Fitting an antibody to a HEAT repeat surface

How does an antibody hold a surface where greasy helical side chains lie beside acidic ones and short loops expose their backbone? It must cover the nonpolar parts while supplying partners for the polar groups it takes away from water. Here that surface belongs to a HEAT repeat domain-containing protein from Chloroflexota.

Target sequence: MMTDNVNKLEYLLKQLNHVITSMRYSAARALGEYGDPAAIEPLLQTLKNDPVPAVRDAARIALLELGVDPTFAD

Starting antibody Fv: VH: QVQLQQSGAEVKKPGESLKISCKGSGYSFTSYAIGWVRQMPGKGLEWMGIIYPGYSHTRYSPSFQGQVTISADKSISTAYMQWSSLKASDTAMYYCARLPLTTPGEDYGNPRRYFDIWGQGTMVTVSS VL: DIQMTQSPSTLSASVGDRVTITCRASQSIGNYLAWYQQKPGKAPKLLIYQASTLQSGVPSRFSGSESGTEFTLTISSLQPDDFATYYCQQYHKYPFTFGQGTKLEIK

A model of the two together, with the target as the first chain:
């Protein structure tokens, strides 16, 4: 269980690099829902580099919710 | 000229359904988001939700989740808001407004999730 | 949700006055703040984004500033066209909440 001292943004950004695919997927979607623009650059890295298509798709939707047009991230 | 043209004023009774529209012109409709704002008589502005027509993706304010449906038909550059069963408390002015997306060559650290162009509003009156 | 608290609720002023409207966020929002002007019976109009950047076509007598979680809209010399209601809006985190509004009235 997360402690009261853990920043939600910091937690989600850390989970974006988790070894488990479902954790990265959930983190990407949660970062878009959270809405903080600080997630934009980390999510661009996930979109570019994550080996799993579903995680890349999660990053694409999250970027859209953060106000970034994901079509240029080929 | 960039415009958002909203459908005309509505007078309805409680329990009736309603769908109001917001048509974009003069710009690439799918390259922007459309947000909806409620203004109750004599009151301030309330952010209701947003649709990204190019991606068929919506996001609602928690206060409005389940209360309305936001949709779009990109083939006619039109966004919609609809109620399945109106209440007297739905009496308000409803605005649609456009949000820019950040594109290649722009600073991603400065997202543009503010409303740059507004429709003229649709007054909805719900009374017995 | 991030609360945006505007003050004052109503402000009476004369043409030529310098007026200041304040908006305070309940938590850090960076510079992701916009100001809108709304005249009676009309849609809001964007004045300022990124806390201090004027939208194209907005007169230079309008300016915005920030200090921590407090944001200020200033009109340096009030004109007759400026009597309206002003709203701030944060666009840092969903939902993108508005302040309650400040009605600027002619004295």
């Amino acid at each position: 269980m997360m402690t009261d001292n853990v920043n939600k943004l910091e937690y989600l950004l850390k989970q974006l690099n988790h070894v488990i695919t479902s954790m990265r997927y959930s983190a990407a979607r949660a970062l878009g829902e959270y809405g903080d623009p600080a997630a934009i650059e980390p999510l661009l890295q996930t979109l570019k580099n994550d080996p799993v298509p579903a995680v890349r798709d999660a990053a694409r939707i999250a970027l859209l919710e953060l106000g970034v047009d994901p079509t240029f991230a080929d | 000229q960039v415009q958002l043209q909203q459908s005309g004023a509505e007078v309805k009774k409680p329990g009736e359904s309603l769908k109001i529209s917001c048509k974009g012109s003069g710009y690439s409709f799918t390259s922007y988001a459309i947000g909806w704002v409620r203004q109750m008589p004599g009151k301030g502005l309330e952010w209701m939700g947003i649709i990204y027509p190019g991606y068929s993706h919506t996001r609602y304010s928690p206060s409005f989740q389940g209360q309305v449906t936001i949709s779009a038909d990109k083939s006619i550059s039109t966004a919609y808001m609809q109620w399945s069963s109106l209440k007297a408390s739905d009496t308000a002015m409803y605005y649609c407004a456009r949000l820019p997306l950040t594109t290649p060559g722009e600073d991603y650290g400065n997202p543009r999730r503010y409303f740059d162009i507004w429709g003229q509003g649709t007054m909805v009156t719900v009374s017995s | 949700d991030i609360q945006m608290t505007q003050s004052p609720s109503t402000l009476s002023a004369s043409v030529g006055d310098r007026v200041t409207i304040t908006c305070r966020a309940s938590q850090s929002i960076g510079n992701y703040l916009a100001w809108y002007q709304q005249k009676p019976g009309k849609a809001p109009k964007l004045l300022i984004y990124q806390a201090s950047t004027l939208q194209s076509g907005v007169p230079s007598r309008f300016s915005g500033s920030e200090s921590g979680t407090e944001f200020t809209l200033t009109i340096s010399s009030l004109q007759p066209d400026d009597f309206a209601t002003y709203y701030c809006q944060q666009y840092h985190k969903y939902p993108f909440t508005f302040g309650q509004g400040t009605k600027l009235e002619i004295k």

All structures are computer models, and every binding effect is predicted by scoring them, not measured. Numbering runs sequentially along each chain. Antibody residues are marked HC (heavy chain) or LC (light chain), and unmarked residues belong to the target. The starting design is our first lead.

What does HC R113Y do? HC Arg113, in CDR-H3, hydrogen bonds to the backbone of Gly35 and Glu65 and lies against Leu66 and Gly67. The design scores far below the current lead. No reliable pose emerges, but a rigid tyrosine probably cannot reproduce arginine's bridge between separate stretches of backbone.

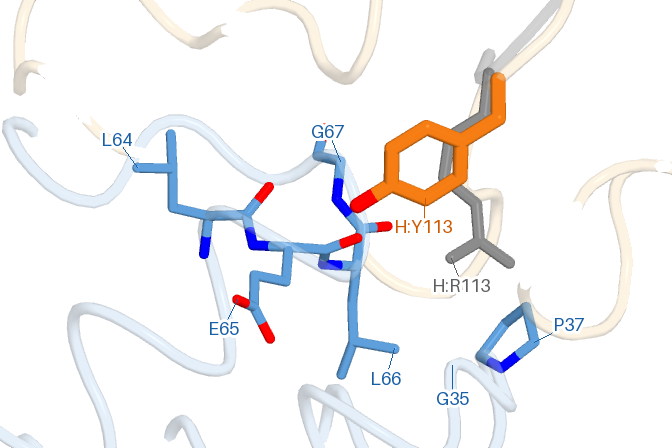
HC R113Y, overlaid on the earlier pose near Gly35, Glu65 and Gly67, with the old side chain gray, the new orange and target residues blue. The close-ups each come from a single predicted structure, whose polar contacts are dashed; only those that persist from model to model count as bonds in the text.

How about HC T103S, where the CDR-H3 threonine only grazes Phe72? Computed binding is essentially unchanged. Serine makes no lasting contact, suggesting that the lost methyl group contributes little here.

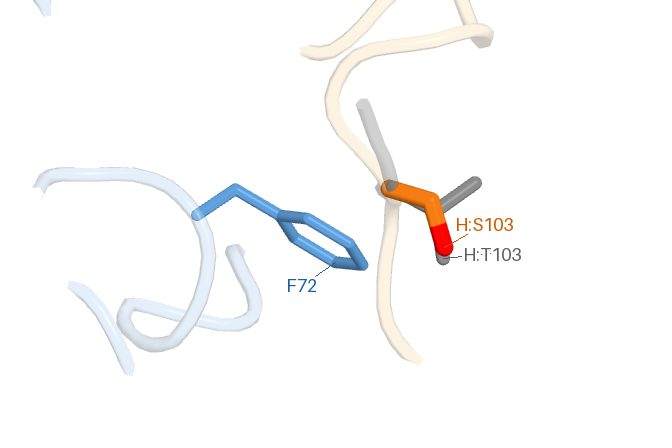
HC T103S beside Phe72.

What happens with HC Y52D/T103A/Y108R? Besides HC Thr103, this replaces HC Tyr52, which rests on Leu64 and Glu65 from CDR-H2, and HC Tyr108, which covers Ile40, Leu44, Val68 and Phe72 from CDR-H3. The design underperforms badly in silico. Its pose is uncertain, though placing an acid near Glu65 and a charge on a hydrophobic patch could both be costly.

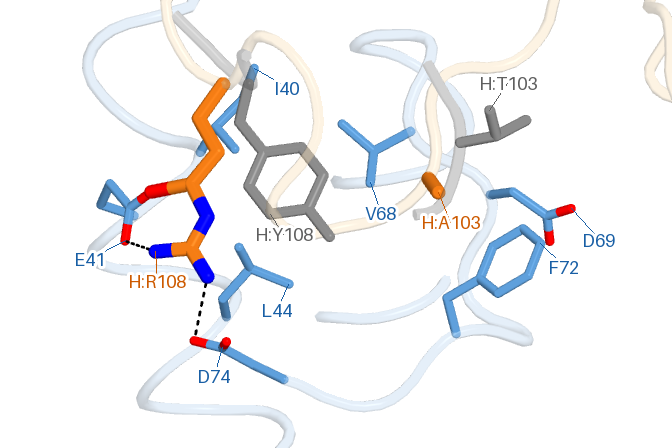
HC Y108R/T103A with Ile40, Leu44, Val68 and Phe72.

And HC L101W/Y108V, which changes that same HC Tyr108 along with HC Leu101, a neighbor of Leu64, Gly67 and Asp69? This is a poorer predicted binder. Tryptophan finds no new partners and valine reaches only Phe72, so reduced coverage of the patch is a plausible cause.

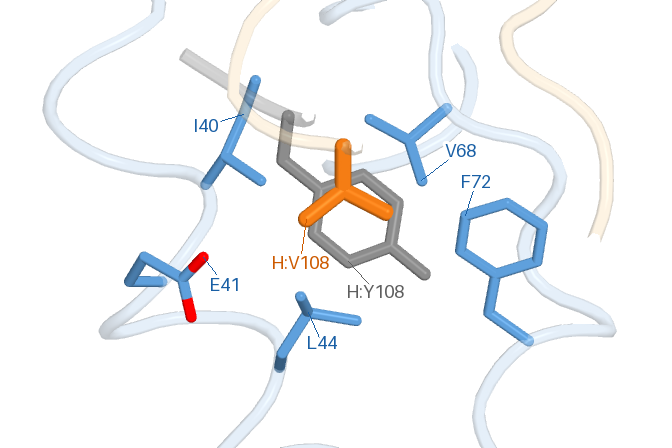
HC Y108V with Ile40, Leu44, Val68 and Phe72.

Where does HC G54E/P100R with LC K93I land? Neither HC position steadily touches the target, while LC Lys93, in CDR-L3, contacts Tyr34 and Asp36 and hydrogen bonds to the former. It scores about level with the current lead, which stays. The new charges find no partners, and isoleucine keeps both neighbors without the hydrogen bond, which may therefore be dispensable.

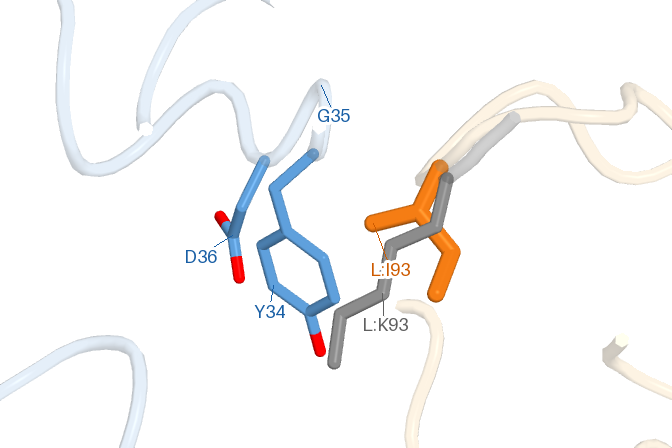
LC K93I beside Tyr34 and Asp36.

What of HC T102I/P111I? HC Thr102 pairs its backbone with Gly67 and Asp69 and makes a further hydrogen bond to the Gly67 backbone, while HC Pro111 sits against Pro37. Computed binding goes up, and this becomes the current lead. HC Ile102 keeps the backbone pairing and trades the extra bond for contact with Val68, and HC Ile111 stays on Pro37. Added nonpolar burial may outweigh a few contacts lost elsewhere, but neither substitution can be credited alone.

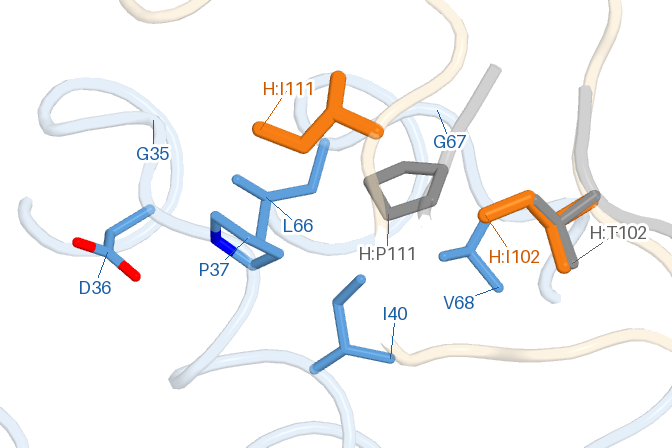
HC T102I/P111I with Pro37, Ile40, Gly67 and Val68.

How does HC Y55S/P104A/N110E fare? HC Tyr55 lies over Leu64 and Pro70 and hydrogen bonds to Asp69, HC Pro104 meets Phe72, and HC Asn110 has no stable partner. The combination is expected to hurt. Serine and alanine only skim the surface and glutamate adds no contact, so lost packing is the likely reason.

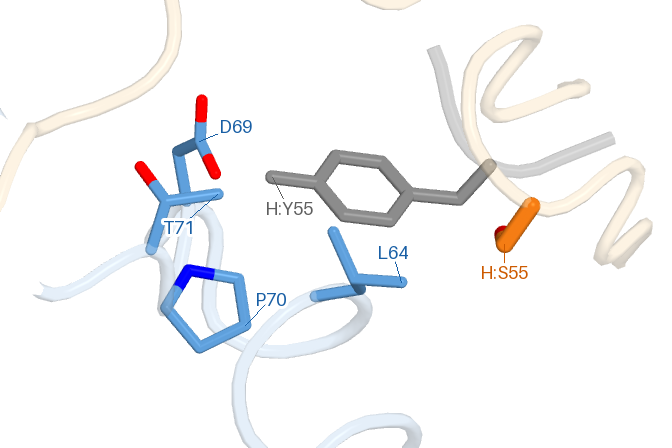
HC Y55S with Leu64, Asp69 and Pro70.

What follows from HC Y52L/R59A with LC Y32L? HC Tyr52 touches Leu64, HC Arg59 forms salt bridges with Glu33 and Glu65, and LC Tyr32, in CDR-L1, leans on Pro37. Computed binding falls sharply. HC Leu52 still reaches Leu64 and adds Pro70, but the salt bridges vanish and LC Leu32 leaves the target. Uncompensated acids may account for part of the drop.

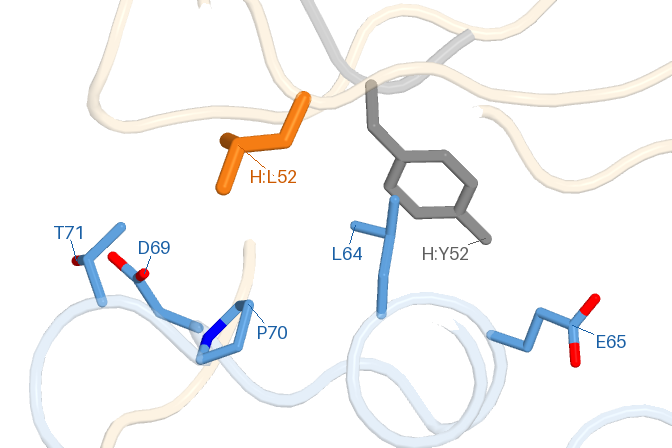
HC Y52L near Leu64, Glu65 and Pro70.

What would you expect of HC L101A/Y108Q? In the current lead, HC Leu101 contacts Gly67 and Asp69, and HC Tyr108 contacts Ile40, Glu41 and Leu44. The design underperforms in silico. Alanine hardly reaches Gly67, glutamine keeps only Ile40, and HC Tyr55 loses its bond to Asp69, all suggesting a looser fit.

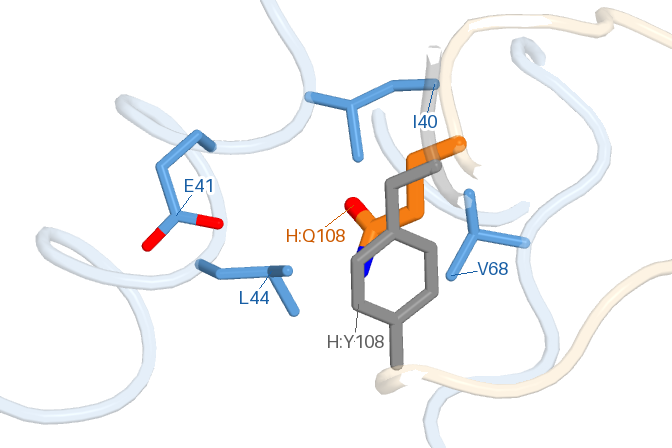
HC Y108Q with Ile40, Glu41 and Leu44.

And HC Y108H alone, replacing that same ring over Ile40, Glu41 and Leu44? It is a better predicted binder and takes over as the current lead. Histidine keeps Ile40 and Glu41, HC Pro104 picks up Leu44, and HC Tyr55 gains hydrogen bonds to Thr71. A compact ring may let neighboring residues settle closer while still covering Ile40.

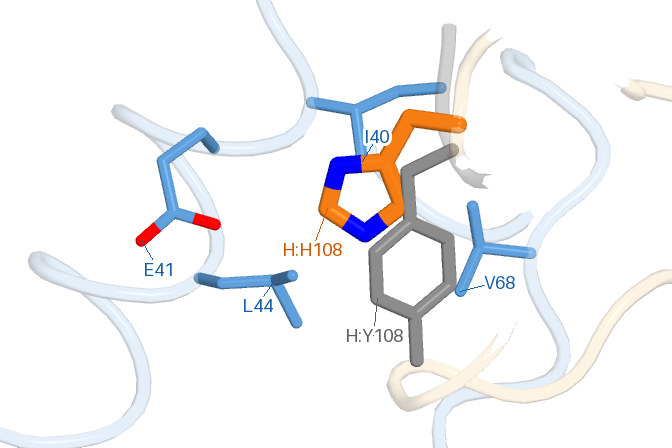
HC Y108H with Ile40, Glu41 and Leu44.

What does LC G30S/K93L/Y94H bring? LC Gly30 makes no steady contact, LC Lys93 hydrogen bonds to Tyr34, and LC Tyr94 lies against Glu65 and bonds to its backbone. The design outperforms the current lead in silico and replaces it. Serine stays clear of the target, and leucine rests against Tyr34 and Asp36. LC His94 hydrogen bonds to the backbone of Gly32, Glu33 and Glu65 and pairs its main chain with Tyr34. That network is an attractive explanation, although the substitutions are not separated.

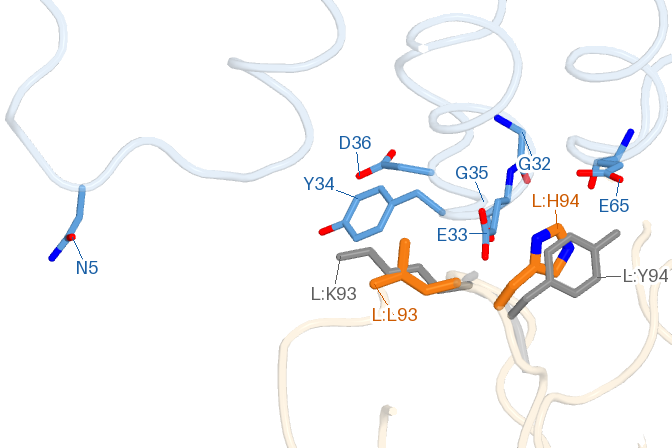
LC K93L/Y94H with Gly32, Glu33, Tyr34, Asp36 and Glu65.

Does LC H92T matter, when LC His92 now only brushes Gly35, Asp36 and Pro37? It scores below the current lead. Threonine brushes the same residues, so the contacts do not explain the difference.

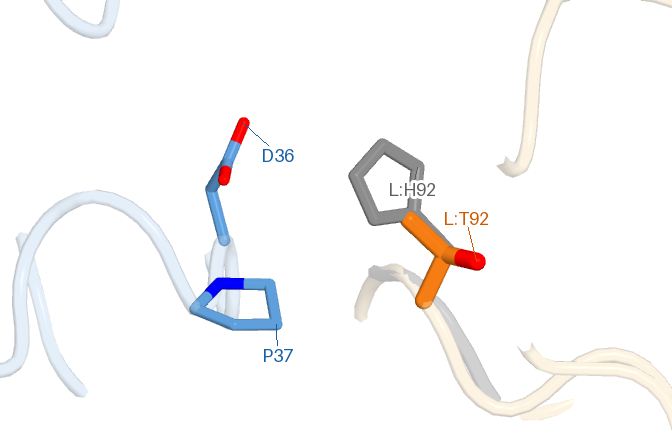
LC H92T beside Asp36 and Pro37.

What about HC I102P/T103D with LC H92Y? HC Ile102 pairs with the backbone of Gly67 and Asp69 and touches Val68, HC Thr103 now meets Phe72, and LC His92 lies lightly by Asp36. This is a much poorer predicted binder. LC Tyr92 gains a hydrogen bond to Asp36, but aspartate abandons Phe72 and the backbone pairing disappears. Proline lacks an amide hydrogen, making it a likely contributor.

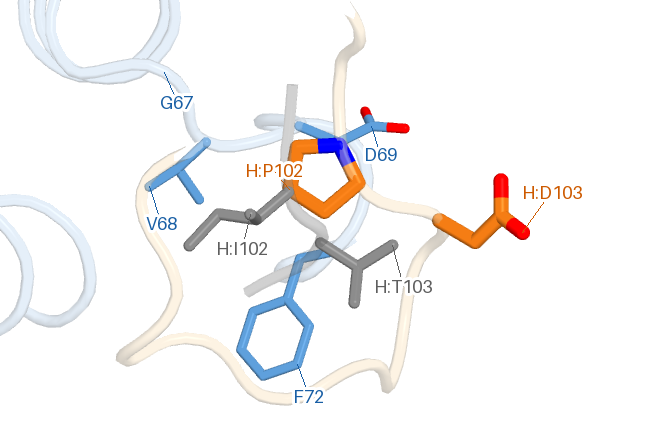
HC I102P/T103D with Gly67, Val68, Asp69 and Phe72.

How does HC Y55K/I102G/H108W compare? HC Tyr55 covers Leu64 and Pro70 and bonds to Asp69 and Thr71, HC Ile102 holds the loop around Val68, and HC His108 touches Ile40. Computed binding goes down. Tryptophan adds Val68, but glycine keeps only the backbone pairing, and lysine gives up the tyrosine's hydrogen bonds and approaches Arg60. Repulsion and lost packing could both be involved.

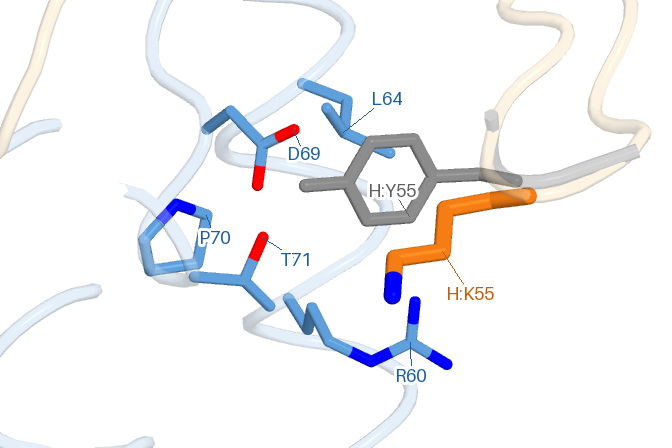
HC Y55K with Arg60, Leu64, Asp69, Pro70 and Thr71.

What comes of HC Y52V/I111G with LC Y32E? HC Tyr52 contacts Leu64 and Glu65, HC Ile111 contacts Pro37 and Ile40, and LC Tyr32 also meets Pro37. The design scores well below the current lead. Valine scarcely reaches Leu64, glycine loses the target, and glutamate, though still on Pro37, brings negative charge to an acidic region. Nonpolar surface is probably left uncovered on both sides of the site.

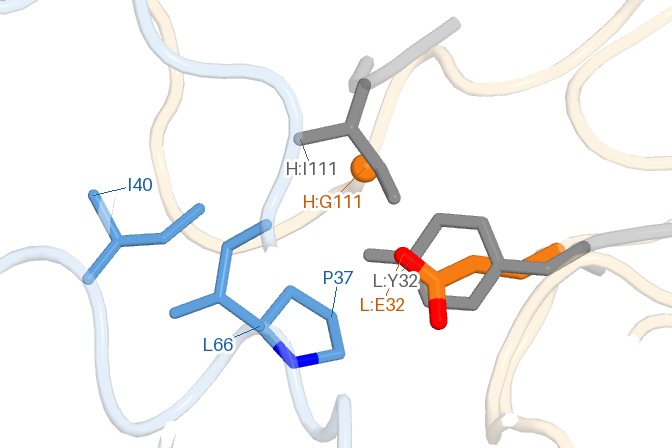
HC I111G and LC Y32E with Pro37, Ile40 and Leu66.

What does HC I102Y do by itself, where isoleucine combines backbone pairing with a Val68 contact? The substitution is expected to hurt. Tyrosine preserves both, but HC Tyr55 loses its bonds to Thr71 and HC Pro104 loses Ala73. The bulkier ring may nudge its neighbors out of place.

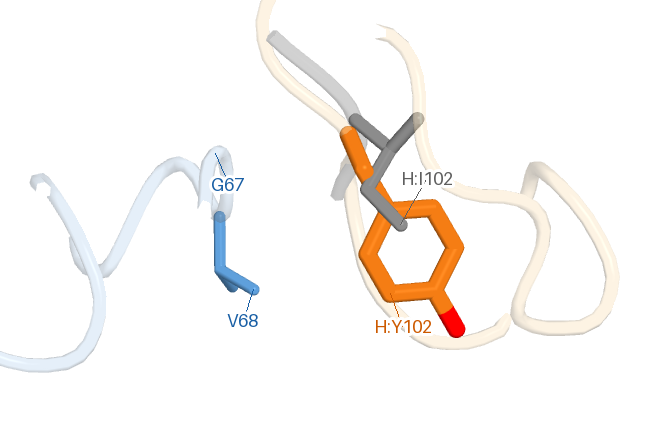
HC I102Y beside Gly67 and Val68.

And HC P104F/R113Y? HC Pro104 nestles among Leu44, Val68, Phe72 and Ala73, while HC Arg113 bridges the backbone of Gly35 and Glu65. The design heavily underperforms in silico. Phenylalanine retains only Leu44 and Phe72, tyrosine makes neither of arginine's bonds, and much of the LC His94 network dissolves. Since HC R113Y also scores far lower alone, it may explain much of this.

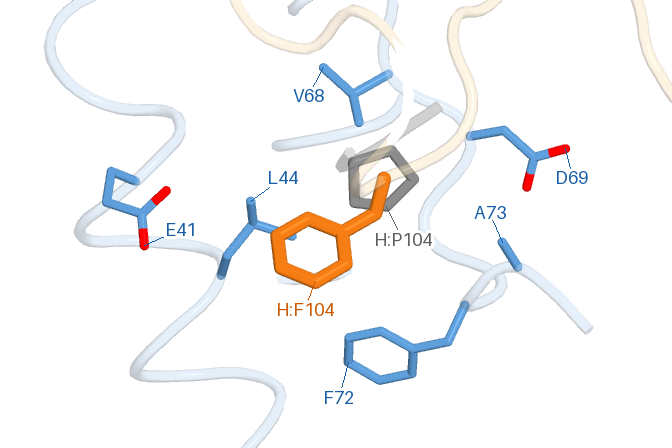
HC P104F with Leu44, Val68, Phe72 and Ala73.

The best design overall carries HC T102I/Y108H/P111I and LC G30S/K93L/Y94H. It is a far better predicted binder than the start, with a confidently modelled interface.

Final sequence: VH: QVQLQQSGAEVKKPGESLKISCKGSGYSFTSYAIGWVRQMPGKGLEWMGIIYPGYSHTRYSPSFQGQVTISADKSISTAYMQWSSLKASDTAMYYCARLPLITPGEDHGNIRRYFDIWGQGTMVTVSS VL: DIQMTQSPSTLSASVGDRVTITCRASQSISNYLAWYQQKPGKAPKLLIYQASTLQSGVPSRFSGSESGTEFTLTISSLQPDDFATYYCQQYHLHPFTFGQGTKLEIK

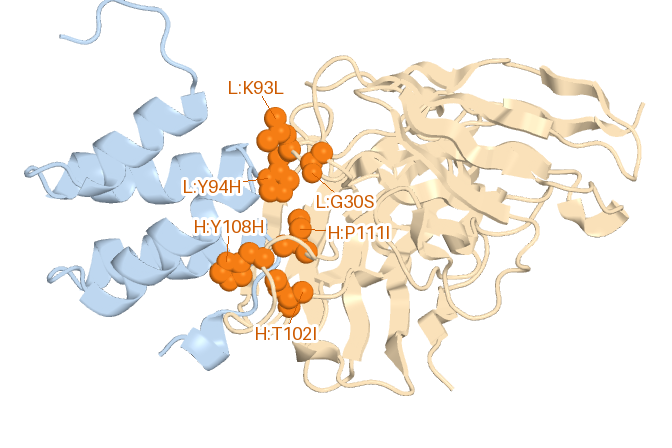
The final complex, target pale blue and antibody pale orange, with side chains that differ from the start as orange spheres.

So what does this target want? The predictions favor hydrogen bonds to its exposed backbone: from HC Arg113 to Gly35 and Glu65, from LC His94 to Gly32 through Tyr34 and Glu65, and from the main chain of HC residue 102 to Gly67 and Asp69. Around these, they favor moderate bulk on the nonpolar patch, with isoleucine at HC 102 and 111, proline at HC 104 and histidine at HC 108. Judging from combined substitutions, they also favor keeping tyrosines at HC 52 and 55 over Leu64, LC Tyr32 on Pro37, and HC Arg59 opposite Glu65.

They disfavor tyrosine at HC 102 or 113 and threonine at LC 92. Less certainly, they warn against proline in the backbone pairing, stripping side chains off the nonpolar surface, and placing acids near the target's acids or lysine near Arg60.